# Tuning a nanobody against an Rx N-terminal domain protein

The starting design is a 122-residue nanobody that lies across a mostly helical surface of its target, an Rx N-terminal domain-containing protein from Solanoideae. All structures and binding effects described here come from computer prediction, with no laboratory test behind them.

Target sequence: MAYGAITCLMRTIHQSMELTGCDLQPFYEKLECLRAILEKPWKATDDVEALTSLEAEITELAYSAEDMIDLVSSKVFIAQNVEERSRSMWELLFVLEQALECIDSTMKQWMATSYRMKDLKVQTYLLPVYLNML

Starting nanobody: QVQLQESGGGLVQPGGSLTLSCAASGYTFKVDLMGWFRQAPGKENEGVAAISRFLNTPTYADSVKGRFTISRDNAKDTVYLRMNSLKPEDTAIYYCASYVRDSDNNTPTRYWGQGTQVTVSS

Here is the predicted structure of the unmutated complex.
């Protein structure tokens, strides 16, 4: 669900790079790291309802971001002058920045709700690994 | 409201360097994208460089790639544009710009500085 939605968003960003010529690789790579976090299995002691709700939120954020990226990428592609292209490229970067920040924030809540992250204080040596994945 | 104050413009010979600064004040924690546009006489407004807040990712116009470097100091709410290997065609008024998330509006609010003149001539 969330994994597949992020995968679709990553594909949309790749297509946007091809269509517009904009270098969006850092956004793609950030999403790749966030998606990898969702590969971790749930524990029997996890709050399944809370984690499922947060994954649904990530799914909705990813689909909404795809729609906005497609729209703004089309504006960049059809731009008829330097000023129009510059404006549309800034809008594309803004939409990406906003979407990734929202997804990242929800993912942090997902991690904080997970059983493994609830024990972070007793396993401080794992914190750098999770921060690198963010 | 966000207010933007530029500095660092001036006159320089071809091949020279300048560093522009733009200090943001007001609700700076809402500023998602900062950067620079420029406008030469009789020409359209052109995006030069932008840097994102969340990923700190720089983006450049093709005409300045490899010569200009944008950076951001979040502690000072300031963005810098290091311009190297300046050419006469870089002569323009450089405007600091920011895009800010507006909770009451789905479109971003764009703020502009007053501009700083950069002149590259022999």
């Amino acid at each position: 669900m969330a994994y597949g939605a992020i995968t679709c968003l990553m594909r949309t960003i790749h297509q946007s790079m091809e269509l517009t010529g904009c270098d969006l690789q850092p956004f793609y790579e950030k999403l790749e790291c966030l998606r990898a976090i969702l590969e971790k299995p749930w524990k029997a002691t996890d709050d399944v309802e809370a984690l499922t709700s947060l994954e649904a939120e990530i799914t909705e954020l990813a689909y909404s971001a795809e729609d906005m990226i497609d729209l703004v990428s089309s504006k960049v592609f059809i731009a008829q002058n330097v000023e129009e292209r510059s404006r549309s490229m800034w809008e594309l970067l803004f939409v990406l920045e906003q979407a990734l920040e929202c997804i990242d924030s929800t993912m942090k809540q997902w991690m904080a709700t997970s059983y493994r992250m609830k024990d972070l204080k007793v396993q401080t040596y794992l914190l750098p690994v999770y921060l690198n994945m963010l | 409201q966000v207010q933007l104050q530029e500095s660092g413009g001036g006159l320089v010979q071809p091949g020279g360097s300048l560093t522009l600064s733009c200090a943001a004040s007001g609700y700076t924690f809402k500023v998602d994208l900062m950067g620079w546009f420029r406008q030469a006489p009789g020409k359209e407004n052109e995006g030069v460089a932008a840097i994102s807040r969340f990923l700190n990712t720089p983006t450049y116009a093709d005409s300045v790639k490899g010569r200009f470097t944008i950076s951001r100091d979040n502690a000072k709410d300031t963005v810098y544009l290091r311009m190297n290997s300046l050419k006469p065609e870089d002569t323009a008024i450089y405007y600091c710009a920011s895009y800010v998330r507006d909770s009451d509006n789905n479109t971003p609010t764009r703020y502009w500085g007053q501009g700083t003149q950069v002149t590259v001539s022999s």

Numbering runs sequentially along each chain, without an antibody scheme.

The target's W90 and F94 sit in the middle of the site. Nanobody residues L33, F37, A50, A97 and Y99 surround W90, while D32, Y99 and P108 meet F94. CDR2 hydrogen-bonds to the target's E97 and reaches its P26, F27 and K30, and framework residues 44 to 47 rest on target residues 81 to 86.

Each candidate mutates the baseline, the best nanobody so far, which begins as this design.

## D32N

With D32N in CDR1, computed binding drops sharply. D32 lies against the target's F94 and E97, close to the like charge of E101. Asparagine removes that charge while keeping the shape, yet the model no longer places the nanobody with confidence. The old contacts do not explain why, and D32 stays.

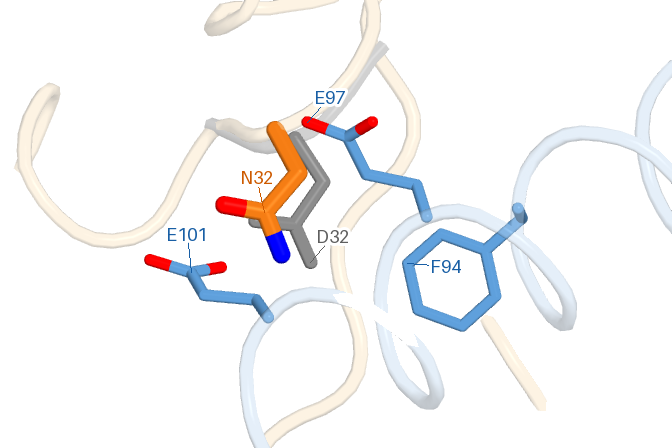
D32N overlaid on the baseline pose near F94, E97 and E101, with the old side chain gray, the new one orange and target residues blue. Dashes in these pictures mark polar contacts in a single prediction; the discussion ignores those that don't recur across predictions.

## L33W

Computed binding goes far down when CDR1 takes L33W. The leucine rests on the target's W90 and L93, whereas the tryptophan candidate finds no reliable pose. Its double ring is probably too bulky for this spot, and the mutation is dropped.

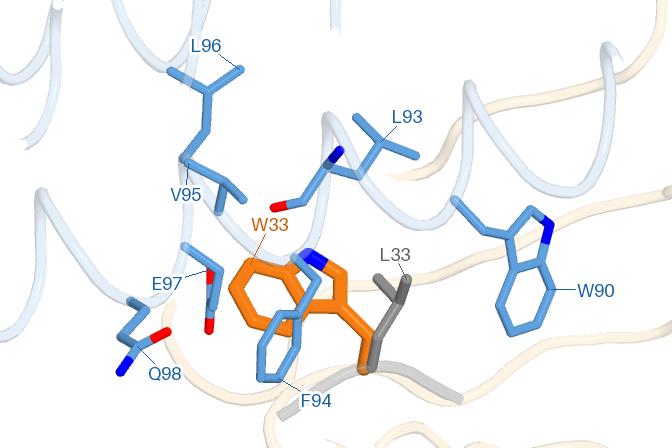
L33W overlaid on the baseline pose, beside target residues including W90, L93 and F94.

## R53P and V100T

Pairing R53P in CDR2 with V100T in CDR3 lowers computed binding steeply. R53 hydrogen-bonds through its backbone to the target's E97; proline, which has no backbone NH, merely leans on that residue. V100 grazes the target's F94, and threonine makes no lasting contact. The lost bond is a plausible cause, but the two effects cannot be separated. Neither mutation is kept.

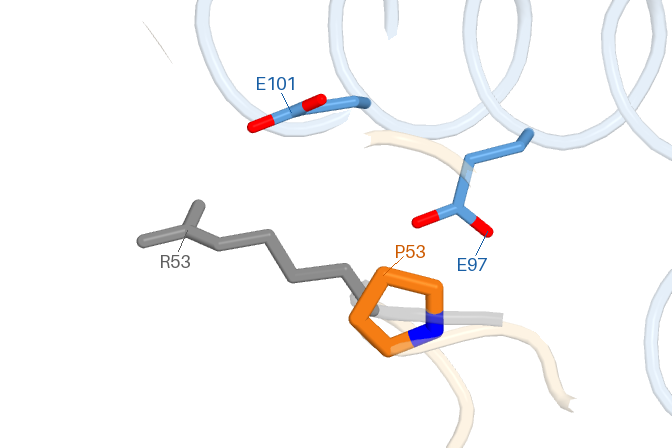
R53P with the target's E97 and E101.

## L33V

L33V sends computed binding up. Valine keeps leucine's contacts with the target's W90 and L93 and adds F94. Elsewhere, the nanobody's F37, S52 and T57 gain contacts with the target's S86, L93 and F27, respectively. A shorter hydrophobic side chain may let the surfaces settle closer, which would also fit tryptophan's result. V33 joins the baseline.

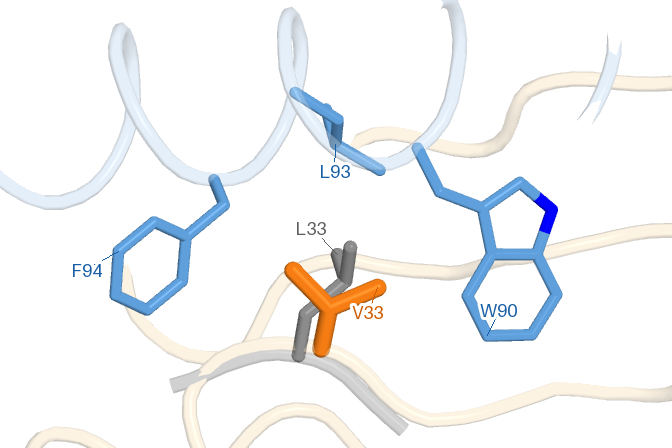
L33V against the target's W90, L93 and F94.

## D32S and L55I

A large fall in computed binding follows D32S in CDR1 plus L55I in CDR2. D32 now only brushes the target's F94 and E97, and serine sits against F94. Isoleucine retains leucine's contacts with the target's F27 and K30, adding P26, L100 and a backbone hydrogen bond to E97. These richer contacts do not account for the fall, and the baseline stands.

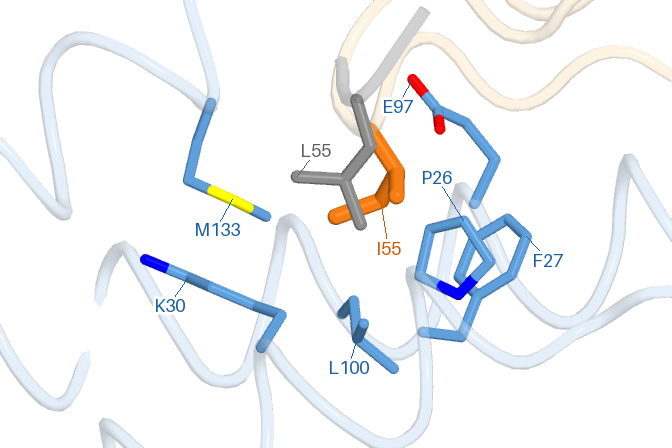
L55I among target residues including P26, F27, K30, E97 and L100.

## G35Q and N106L

Computed binding goes down heavily with G35Q in CDR1 and N106L in CDR3. G35 just reaches the target's W90, and N106 skims its F94 and Q98. The candidate has no dependable pose. Glutamine may need room that glycine leaves free, although leucine could also contribute. Both are discarded.

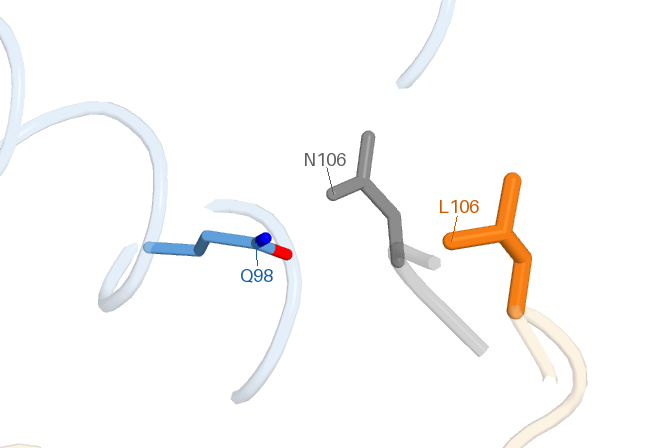
N106L overlaid on the baseline pose near the target's Q98.

## S52A and T57V

Together, S52A and T57V in CDR2 raise computed binding. Alanine gives up serine's hydrogen bond to the target's E97 but still touches L93 and E97. Valine, like threonine, lies on the target's P26, F27 and L93. The nanobody's Y99 loses contact with W90, and its P108 with F94.

Each mutation removes a hydroxyl beside hydrophobic target residues, which may make the patch easier to bury. Neither can be credited alone, and both enter the baseline.

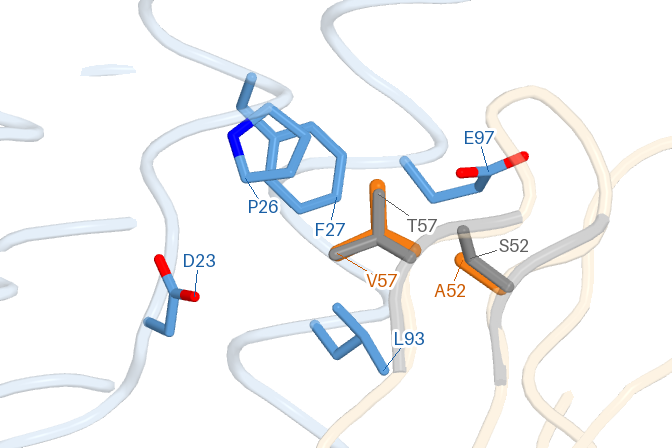
T57V and S52A with the target's D23, P26, F27, L93 and E97.

## V33T and R110S

Combining V33T in CDR1 with R110S in CDR3 takes computed binding far down. Threonine keeps the target's W90 and L93 but loses F94, and brings a hydroxyl into hydrophobic surroundings. R110 lies against the target's R87 despite their shared charge, while serine holds no stable contact. Either loss could matter, and the pair is set aside.

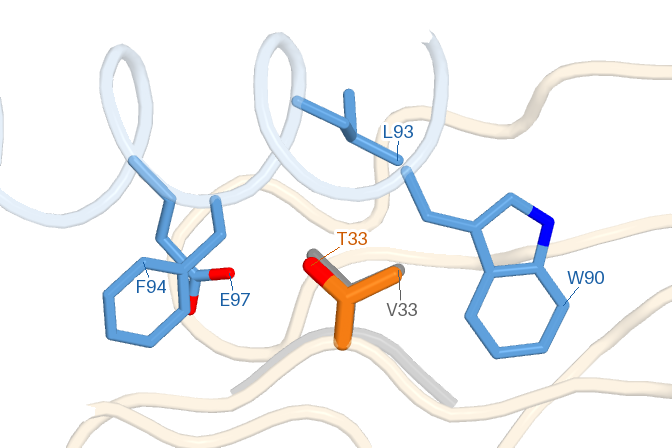
V33T beside the target's W90, L93, F94 and E97.

## F54L and Y99L

Computed binding holds about level with F54L in CDR2 and Y99L in CDR3. F54 spans the target's K30, E97, L100, E101 and D104; leucine keeps only E97 and E101, along with the backbone bond to E97. At 99, leucine retains the target's F94 and trades E91 for W90.

Other gains and losses may balance out: the nanobody's L55, for instance, leaves the target's K30 for L96 and L134. The baseline is unchanged.

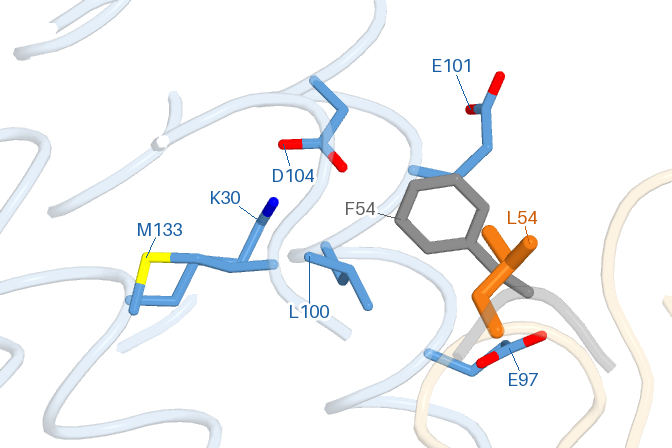
F54L near target residues including K30, E97, L100, E101 and D104.

## D32Q and I51T

D32Q in CDR1 with I51T in CDR2 brings computed binding down. Glutamine presses on the target's F94 and E97, which aspartate only brushes, and hydrogen-bonds to E101. Position 51 hardly meets the target's L93 in either form.

Meanwhile, the nanobody's V31 loses the target's F94, E97 and Q98, though Y99 and P108 regain W90 and F94. The new bond may come at V31's expense, but I51T could also be responsible. Neither is retained.

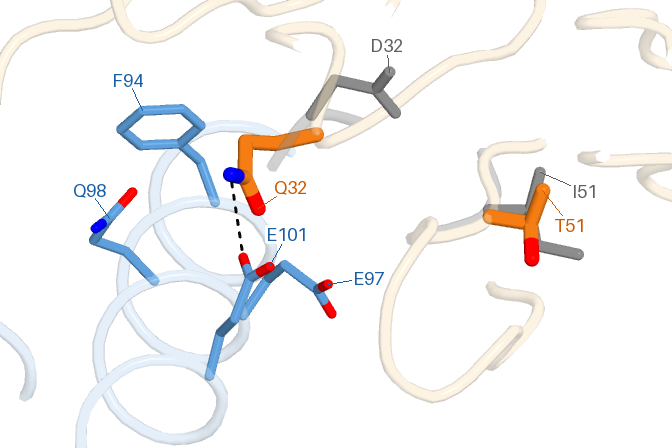
D32Q and I51T, shown with the target's F94, E97, Q98 and E101.

## G35T

G35T in CDR1 cuts computed binding sharply. Glycine lightly touches the target's W90, and with threonine the model cannot settle on a pose. As with glutamine, there may be no space for a side chain here, so G35 remains.

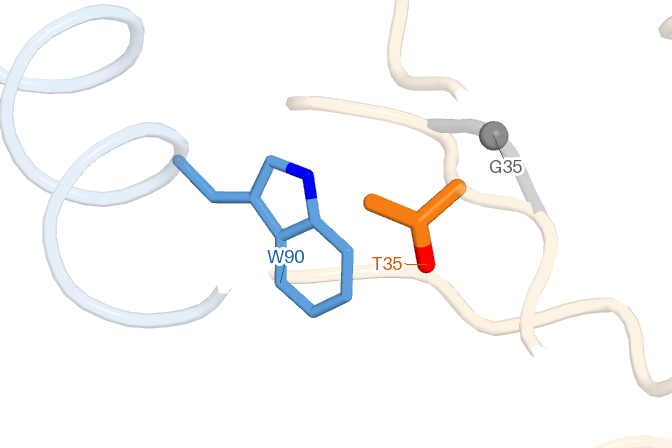
G35T near the target's W90.

## R110Y

Computed binding goes up with R110Y in CDR3. Tyrosine keeps arginine's contact with the target's R87, removes the like-charge pairing and also reaches W90. The nanobody's Y99 and P108 return to W90 and F94, and its R101 gains a hydrogen bond to the target's Q98.

Serine also removed the charge but lost the contact, so a neutral side chain large enough to pack seems the likely advantage. Y110 goes into the baseline.

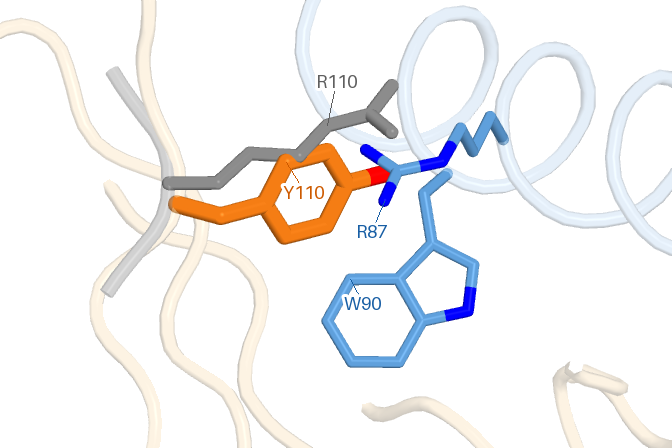
R110Y beside the target's R87 and W90.

## F54L

On its own, F54L leaves computed binding about where it was. Leucine gives up the target's K30, L100 and D104, rests on E97 and E101, and preserves the backbone bond to E97. The nanobody's L55 again shifts to the target's L96 and L134. The aromatic ring appears dispensable, but without a gain, F54 stays.

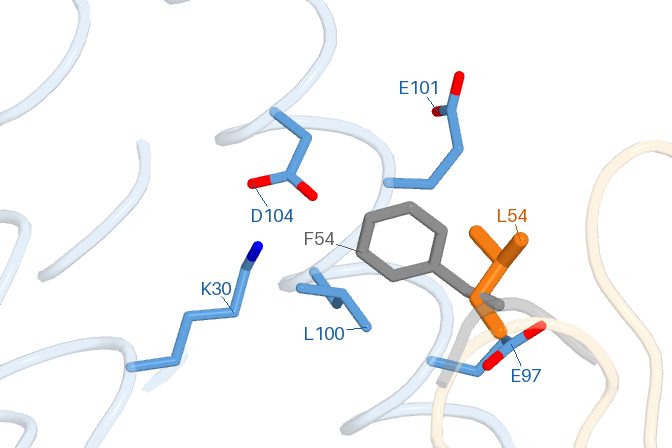
F54L with the target's K30, E97, L100, E101 and D104.

## P108I

P108I in CDR3 makes little difference to computed binding. Both residues offer a hydrophobic surface to the target's F94. The nanobody's own K30 gains a salt bridge to the target's E101, while its R101 loses F94, perhaps an even trade. The baseline keeps proline.

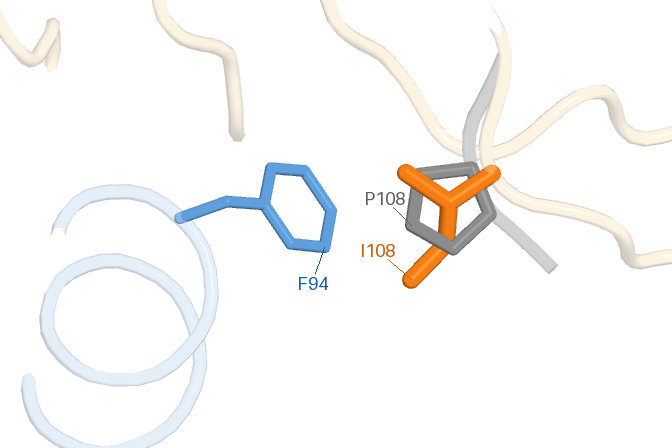
P108I against the target's F94.

## L55I

Computed binding is essentially unchanged by L55I alone. Isoleucine again adds the target's P26, L100 and a backbone bond to E97 to leucine's F27 and K30 contacts. However, the nanobody's A52 and V57 both lose the target's L93. L55 stays.

This result suggests that D32S drove the earlier pair's fall, although the baseline has changed since then.

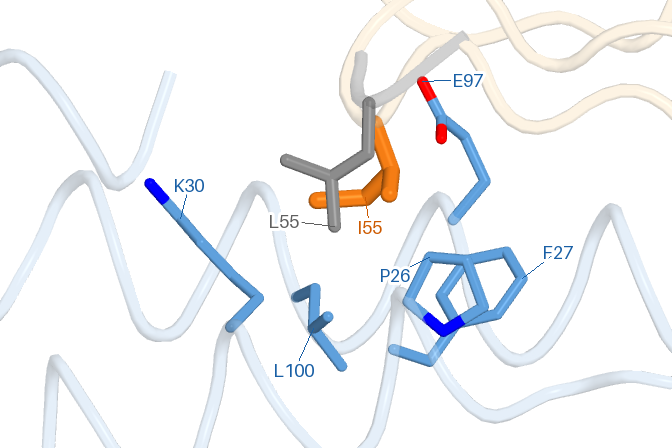
L55I with the target's P26, F27, K30, E97 and L100.

## The final design

The best design carries L33V, S52A, T57V and R110Y. Its computed binding is far above the starting design's, and its interface is predicted with confidence.

Final nanobody: QVQLQESGGGLVQPGGSLTLSCAASGYTFKVDVMGWFRQAPGKENEGVAAIARFLNVPTYADSVKGRFTISRDNAKDTVYLRMNSLKPEDTAIYYCASYVRDSDNNTPTYYWGQGTQVTVSS

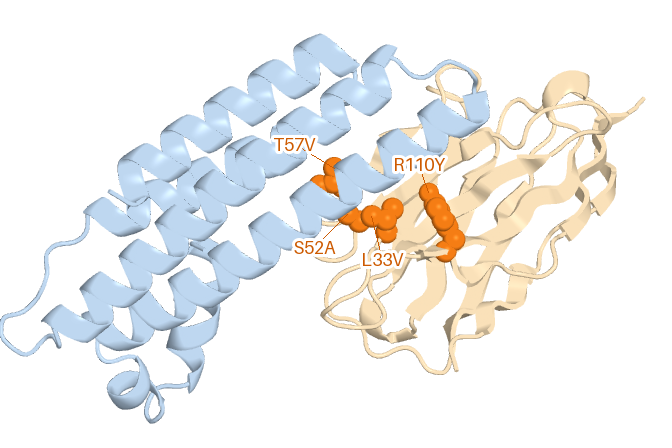
The final complex, with the target pale blue, the nanobody pale orange and the mutated side chains as orange spheres.

## What this target wants

The predictions favor close hydrophobic packing on the target's W90, L93 and F94. The nanobody's V33 touches all three, with V31, F37, A50, A97, Y99 and P108 covering the surrounding surface. Position 33 does best with a compact nonpolar side chain, and 110 with a neutral aromatic one that spans the target's R87 and W90.

In CDR2, they favor A52 and V57 as a pair over the target's L93 and F27, with a backbone hydrogen bond to E97 maintained. Nanobody positions 54, 55, 99 and 108 tolerate the hydrophobic swaps tried. Framework residues 44 to 47 hold the edge of the site, though they were never varied.

The predictions disfavor bulk at nanobody position 33 and added side chains at G35. Every candidate replacing D32 also lowers computed binding, despite the target's nearby acidic residues. Proline at 53, threonine at 33 and serine at 110 call for caution, though each was tried only alongside another mutation.